# Designing a minibinder against CarD

The target is CarD from Thermaceae, a transcription factor that binds RNA polymerase. Its binding site here consists mostly of beta strands, where an 86-residue minibinder pairs its first strand with the target's backbone.

Target sequence: MSEYRPGDKVVLPPYGVGVVAGIAQRSVAGSDRAYYQVDFPGTRSKAFVPVEASQTTRLRRALSDEQVPEILGLLKEGRLPLPRQWAARHRKTTEILAEGDPFRIATLAGQLRAWEVEKGLPDLDRQALRRAMHLLAEEISQVKGVSLDEARALFEEAVGESLN

Starting binder: DPLGAVEIEIHPQPTWEDGELVLYTYTFEGGRLVSREKVSDEERAEFERQFNETYSPEERERLREEYERQAERFARLYREFERRRQ

The predicted pose of the binder on its target:
């Protein structure tokens, strides 16, 4: 069971990377509940996620510096079974991207890159690959404190080719 | 699942009037606006200082344009909120 503490870096789509400020007690619609307060420094926005529902939301810990090499490894060597039919494959790739788990996204990207090298990619699959790479770059740039271009350079270095 | 979504959001919304920053804070519950408050002069000054320190002049101009585009959306939401309170 995941519990968040003040100072934890987290990801909460669609807001991006934020920081847990702590737990707040609030009364909403006549019910008192505990919420994780997540602050987003770039916009100074705050979002409140019920503690009891935190396991069913897309709130999660952001990648640590130690996990970035694992993500890079998955981009290079990750493989994921994907349906042969384009409609079923599109649904699965859309689900993975929407789920927002960086390890699954990186594994998906690894598989799509392997297919691109082997046989090329249909347009929808190429779009999915671009989206996967963008999501990873956004999180890694925030975790490491570097620009999106610098994060993409890490990907290119790890896999040995330009990512477009 | 309504419990699987963010239930409360608090968004600062800057507006520049005659070159001066005015900052409002909009609070949403369940996706509906429930309040708008003008922040204290101290909070506005802190927001402005951090904005100027964090962003280059070019970035600040781009972000100001983005905030101005959002101002119409927030104004519409606030007018709807006022109607519902009556």
């Amino acid at each position: 069971m995941s519990e968040y503490r003040p100072g934890d870096k987290v990801v909460l789509p669609p807001y991006g990377v934020g920081v847990v400020a702590g737990i707040a007690q609030r009364s909403v619609a006549g019910s008192d509940r505990a919420y994780y307060q997540v602050d987003f420094p770039g916009t100074r926005s705050k979002a409140f996620v019920p503690v009891e529902a935190s396991q069913t939301t897309r709130l999660r810990r952001a990648l640590s510096d130690e996990q970035v090499p694992e993500i890079l490894g998955l981009l290079k060597e990750g493989r994921l079974p994907l349906p042969r039919q384009w409609a079923a494959r599109h649904r699965k790739t859309t689900e993975i991207l929407a789920e927002g788990d960086p390890f699954r996204i990186a594994t998906l990207a690894g598989q799509l890159r392997a297919w691109e090298v082997e046989k090329g990619l249909p347009d929808l699959d190429r779009q999915a690959l671009r989206r996967a790479m963008h999501l990873l770059a956004e999180e890694i740039s925030q975790v490491k404190g570097v620009s999106l271009d610098e994060a993409r350079a890490l990907f290119e270095e790890a896999v040995g080719e330009s990512l477009n | 699942d309504p419990l699987g979504a963010v239930e409360i959001e608090i968004h600062p919304q800057p507006t520049w009037e005659d070159g001066e920053l005015v900052l409002y804070t909009y609070t949403f519950e369940g996706g509906r606006l429930v309040s708008r408050e003008k922040v204290s002069d101290e909070e506005r000054a802190e927001f402005e200082r951090q904005f100027n320190e964090t962003y280059s002049p070019e970035e600040r101009e781009r972000l100001r344009e983005e905030y101005e585009r959002q101002a119409e959306r927030f104004a519409r939401l606030y007018r709807e909120f006022e109607r519902r309170r009556q």

All structures and binding effects described here are computed estimates that only experiments could confirm. Each round mutates the reference, meaning the best binder so far.

## The opening loop and first strand

Q: Binder Asp1, at the tip of the opening loop, only grazes target Thr56. What does Asp1Glu do?

A: Predicted binding is about the same, so the reference stays. Glu1 finds no lasting contact, which suggests that the tip contributes little.

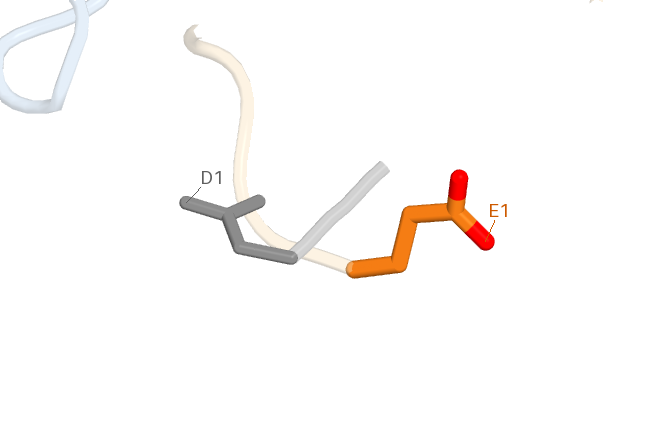
Asp1Glu, with the old binder laid onto the new pose, shows the old side chain in gray and the new in orange; target residues, blue in close-ups, are too distant to be drawn. Dashes in these pictures mark polar contacts in a single prediction; the discussion ignores those that don't recur across predictions.

Q: In the same loop, binder Glu7 forms a salt bridge with target Arg33, hydrogen-bonds to Tyr35, rests against Tyr35 and Pro50, and pairs backbones with Phe48. What follows from Glu7Lys?

A: The mutant is expected to be a far weaker binder and is dropped. No reliable pose emerges. Lysine's positive charge may be repelled by target Arg33.

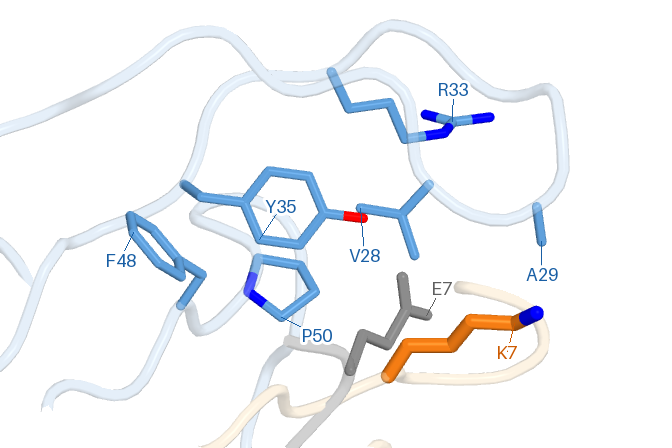
Glu7Lys is shown with target residues including Arg33, Tyr35, Phe48 and Pro50.

Q: How does Glu7His fare in place of the same contacts with target Arg33, Tyr35, Phe48 and Pro50?

A: Again a far weaker binder is expected, and the reference stands. The pose is uncertain, but histidine plausibly gives up the salt bridge without offering anything in return.

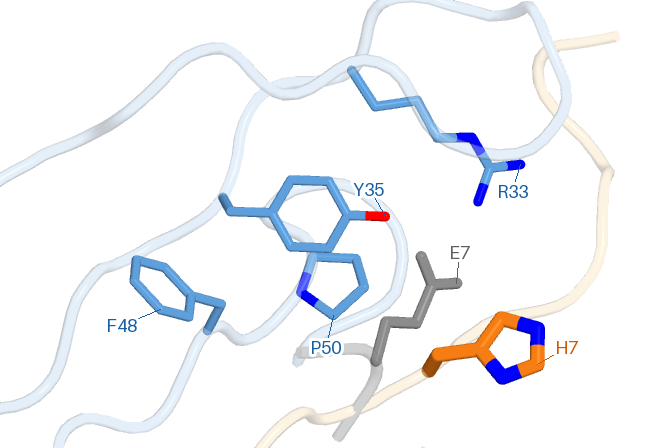
Glu7His is shown with target Arg33, Tyr35, Phe48 and Pro50.

Q: Binder Ile8, in the first strand, lies against target Arg26, Val28 and Phe48 and pairs backbones with Phe48. What about Ile8Met?

A: This is expected to be a much weaker binder and is discarded. With no dependable pose, the cause is unclear, though a longer, unbranched side chain may fit this surface poorly.

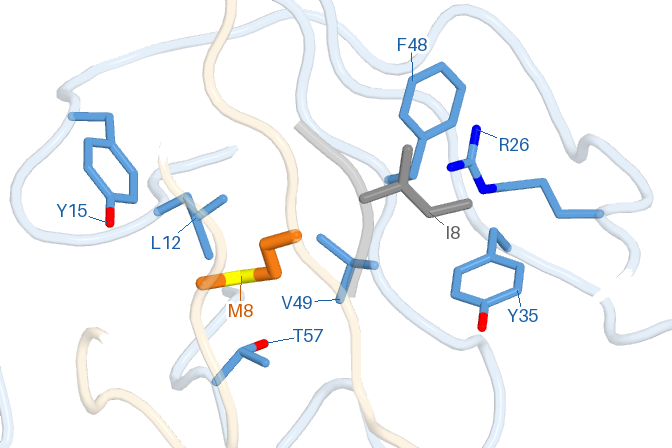
Ile8Met is shown with target residues including Arg26, Tyr35 and Phe48.

Q: Glu7Gln keeps the size but removes the charge of the binder residue that pairs with target Arg33. What happens?

A: A weaker binder is expected, so Glu7 remains. The pose shifts, and Gln7 hydrogen-bonds to target Arg26 and touches Tyr35 and Phe48, keeping its backbone bond. Although nearby binder residues gain contacts, the salt bridge is gone and binder Ile8 loses both packing and backbone pairing with target Phe48. Those losses probably outweigh the gains.

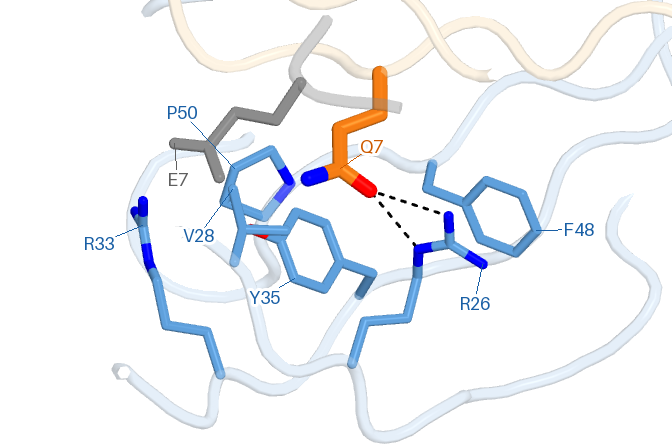
Glu7Gln is shown with target residues including Arg26, Arg33, Tyr35 and Phe48.

## The second strand

Q: Binder Glu29 only brushes target Val28. What comes of Glu29Met?

A: The mutant is expected to be a weaker binder and is set aside. Met29 makes equally little contact, while binder Tyr67 gains one with target Thr43. These contacts do not explain the decline.

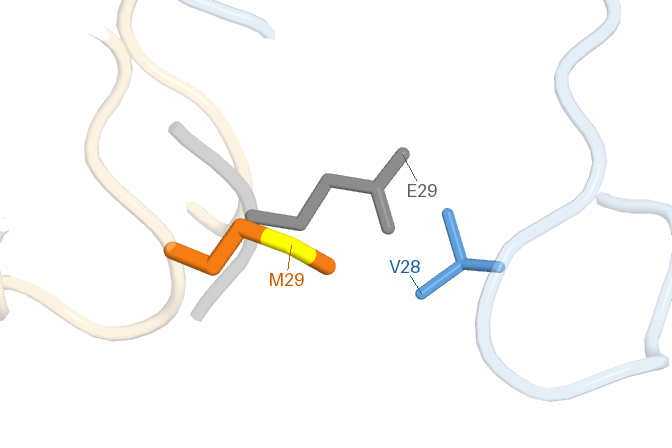
Glu29Met is shown with target Val28.

## Along the paired strand and its loop

Q: Binder Pro12, in the first strand, rests against target Arg44. What does Pro12Lys do?

A: It is expected to give a stronger binder, which becomes the reference. Lys12 pairs backbones with target Arg44 and makes another hydrogen bond to it from the backbone. Binder Pro14 now meets Arg44, and binder Gln70 replaces Gln50 in hydrogen-bonding to it. Proline has no backbone NH, so the benefit likely comes from extending the strand pairing more than from lysine's charge.

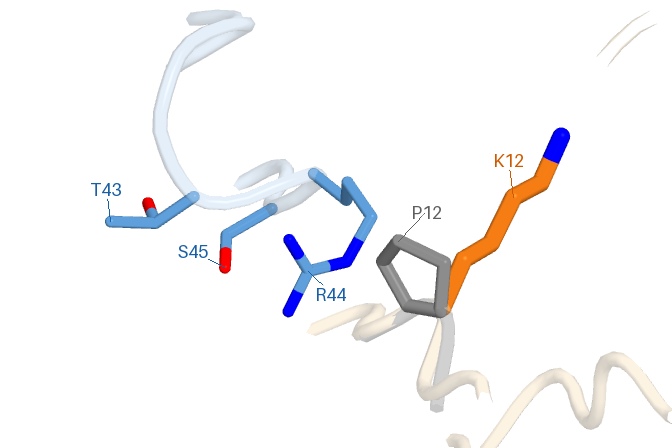
Pro12Lys is shown with target Thr43, Arg44 and Ser45.

Q: Binder Glu7 still contacts target Arg33, Tyr35, Phe48 and Pro50. What is the effect of Glu7Ile?

A: The mutant is expected to bind about equally well, and the reference keeps Glu7. Ile7 settles against target Leu12 and Thr57, while binder Asp1 takes over the salt bridge with target Arg33. Binder Val6 and Ile8 lose some packing. The new contacts seem to offset the losses, so glutamate is not the only workable choice.

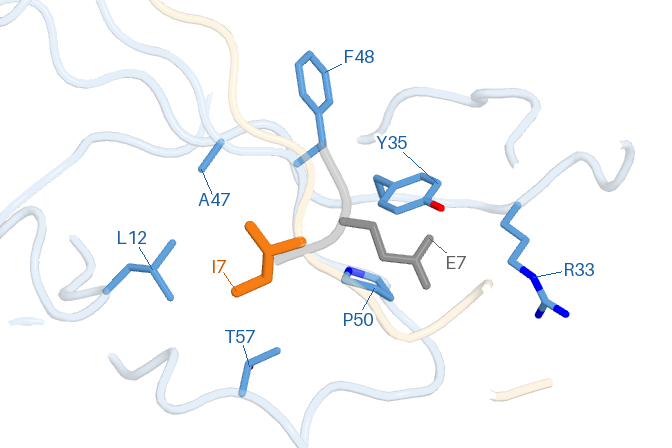
Glu7Ile is shown with target residues including Leu12, Arg33 and Thr57.

Q: In the first strand, binder Glu9 touches and hydrogen-bonds to target Tyr15. How does Glu9Tyr compare?

A: A stronger binder is expected, and Tyr9 joins the reference. It lies against target Tyr15, Phe40 and Ser45 and hydrogen-bonds to Ser45. The pose shifts: binder His11 gains a bond to the backbone of target Thr43, and binder Glu7 trades its bonds to target Arg33 and Tyr35 for contact with Val49. A broad ring probably suits this aromatic patch better than a carboxylate does.

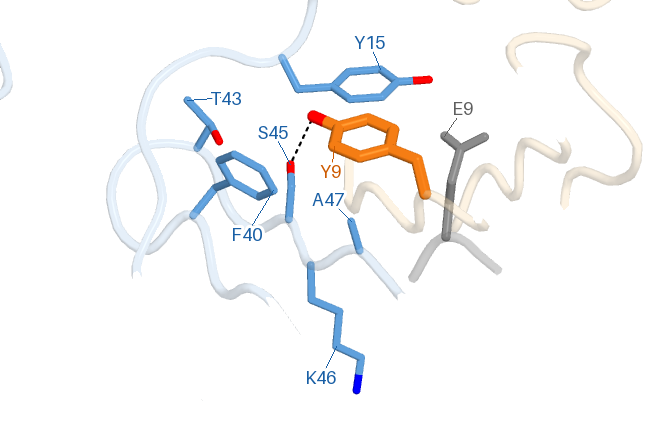
Glu9Tyr is shown with target residues including Tyr15, Phe40 and Ser45.

Q: Next along the strand, binder Ile10 touches target Lys46 and Phe48 and pairs backbones with Lys46. What does Ile10Glu bring?

A: No real change in binding is predicted, so Ile10 stays. Glu10 keeps the backbone pairing and the Phe48 contact and adds a salt bridge to target Arg26. Lost packing, including that of binder Tyr9 on target Phe40, may cancel the gain.

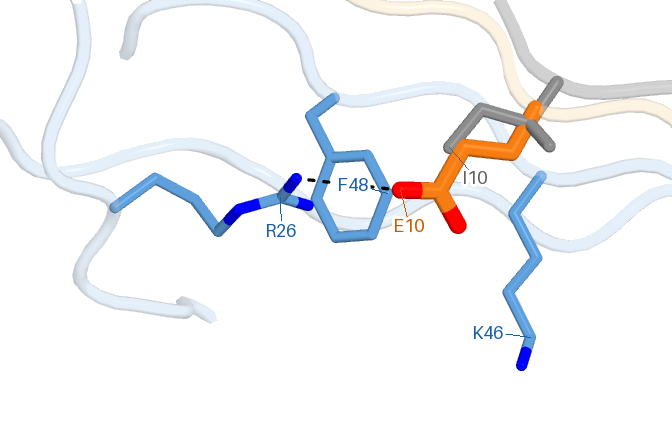
Ile10Glu is shown with target Arg26, Lys46 and Phe48.

## Around target Arg44

Q: Binder His11, in the first strand, hydrogen-bonds to target Ser45 and the Thr43 backbone, and binder Phe47, in the first helix, leans on target Arg44. What do His11Gln and Phe47Trp do together?

A: The pair is expected to make a far weaker binder, and neither is kept. Gln11 merely touches target Ser45, and Trp47 still meets Arg44, but binder Lys12 and Pro14 lose their hold on Arg44. Disruption of this bonding network is the likely cause, though neither mutation can be singled out.

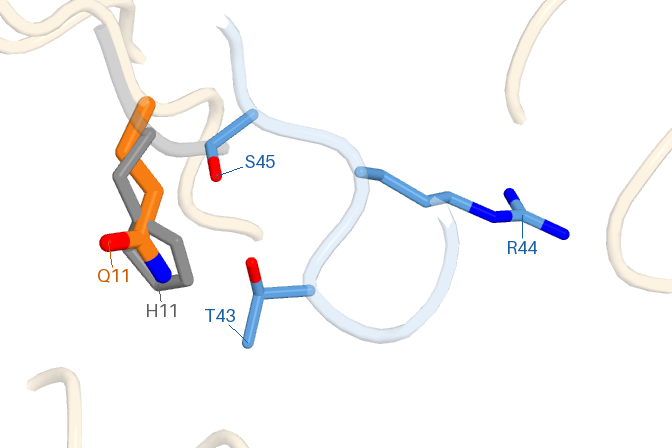
His11Gln is shown with target Thr43, Arg44 and Ser45.

Q: Binder Pro14, further along the first strand, sits against target Arg44. What follows from Pro14Thr?

A: The reference holds, since the mutant is expected to be a weaker binder. Thr14 hardly reaches Arg44 and the pose shifts. Binder Tyr55 gains a bond to the backbone of target Gly42, but binder His11, Lys12 and Gln70 lose hydrogen bonds to target Thr43 or Arg44. Proline's rigid ring may help position this network.

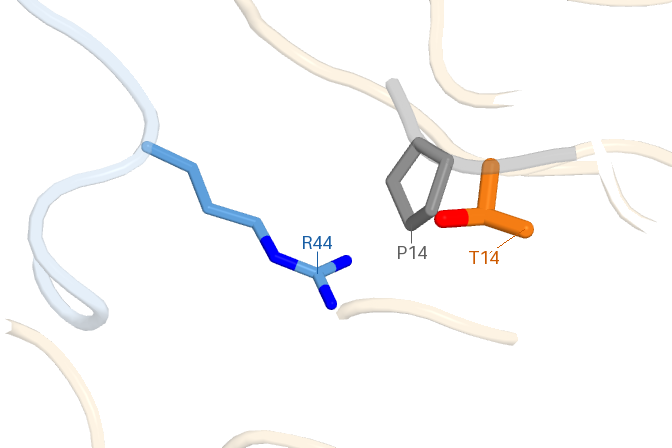
Pro14Thr is shown with target Arg44.

## The two ends of the paired strand

Q: In the opening loop, binder Ala5 touches target Pro50, and binder Glu7 touches target Val49. How do Ala5Arg and Glu7Val fare together?

A: This version is expected to be a stronger binder, and both mutations enter the reference. Arg5 lies against target Ala53, and Val7 against Leu12, Val49 and Thr57. Glu7 had already lost its salt bridge, so a nonpolar replacement plausibly adds packing at little cost. Arg5's share of the gain is unknown.

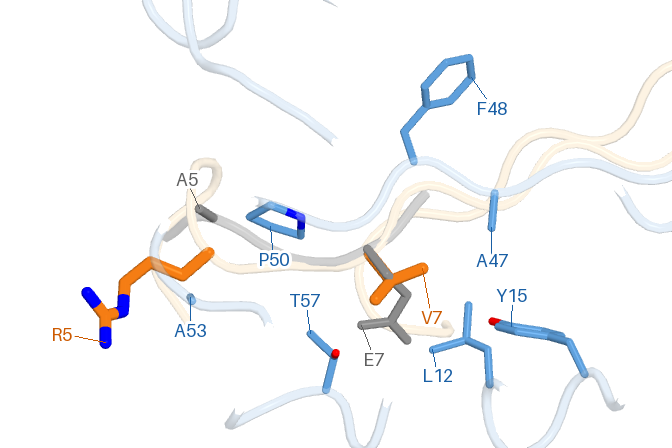
Glu7Val and Ala5Arg are shown with target residues including Leu12, Pro50, Ala53 and Thr57.

Q: Binder Leu3, in the loop, skims target Val28 and Tyr35, while binder Ile8 lies against target Arg26, Tyr35 and Phe48. What about Leu3Phe with Ile8Leu?

A: Expected binding is about level, and neither is adopted. Phe3 only skims target Val28 and Arg33. Leu8 gives up target Arg26 and Tyr35 but keeps its packing and backbone pairing with Phe48, which may be the contact that matters most.

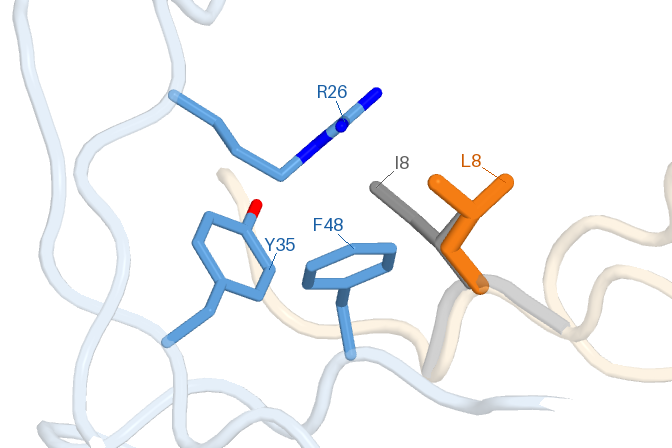
Ile8Leu is shown with target Arg26, Tyr35 and Phe48.

Q: Binder Pro14 still rests on target Arg44. What does Pro14Leu do?

A: The result is expected to be a weaker binder, so proline stays. Leu14 has no lasting target contact, and binder Lys12 and Gln70 lose hydrogen bonds to target Arg44. As with threonine, this suggests that proline's shape supports its neighbors' bonds.

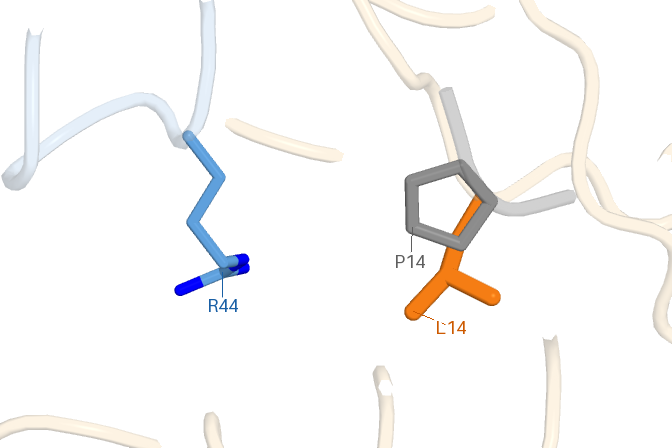
Pro14Leu is shown with target Arg44.

## What CarD wants from a binder

The best design carries Ala5Arg, Glu7Val, Glu9Tyr and Pro12Lys. It is expected to be a far stronger binder than the starting design, and its interface is predicted with confidence.

Final binder: DPLGRVVIYIHKQPTWEDGELVLYTYTFEGGRLVSREKVSDEERAEFERQFNETYSPEERERLREEYERQAERFARLYREFERRRQ

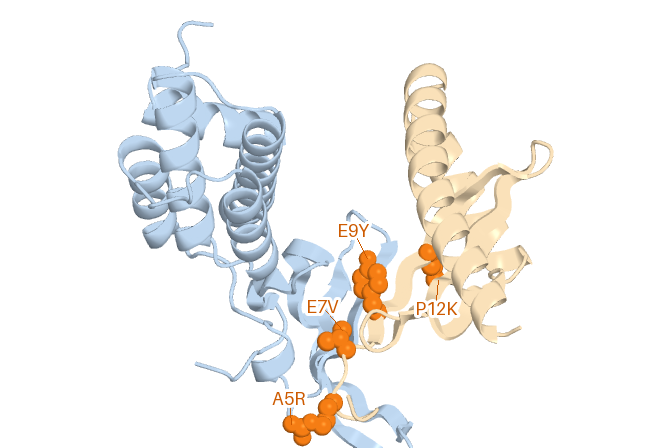
The whole final complex shows the target in pale blue, the binder in pale orange and the side chains that differ from the start as orange spheres.

The predictions favor a strand whose positions 8, 10 and 12 pair backbones with target Phe48, Lys46 and Arg44. They favor a branched hydrophobic side chain at binder position 8 and tyrosine at 9, against target Tyr15, Phe40 and Ser45, while position 10 accepts isoleucine or glutamate. With Tyr9 in place, they favor valine at 7, against target Leu12, Val49 and Thr57, though only tested together with Arg5.

Near target Arg44, the favored arrangement has a backbone NH at binder position 12, proline at 14 and His11 bonded to target Thr43 and Ser45, supported by binder Phe47, Tyr67 and Gln70. In the designs where they were tried, the predictions disfavor lysine, histidine or glutamine at 7, methionine at 8 or 29, threonine or leucine at 14, and Gln11 combined with Trp47.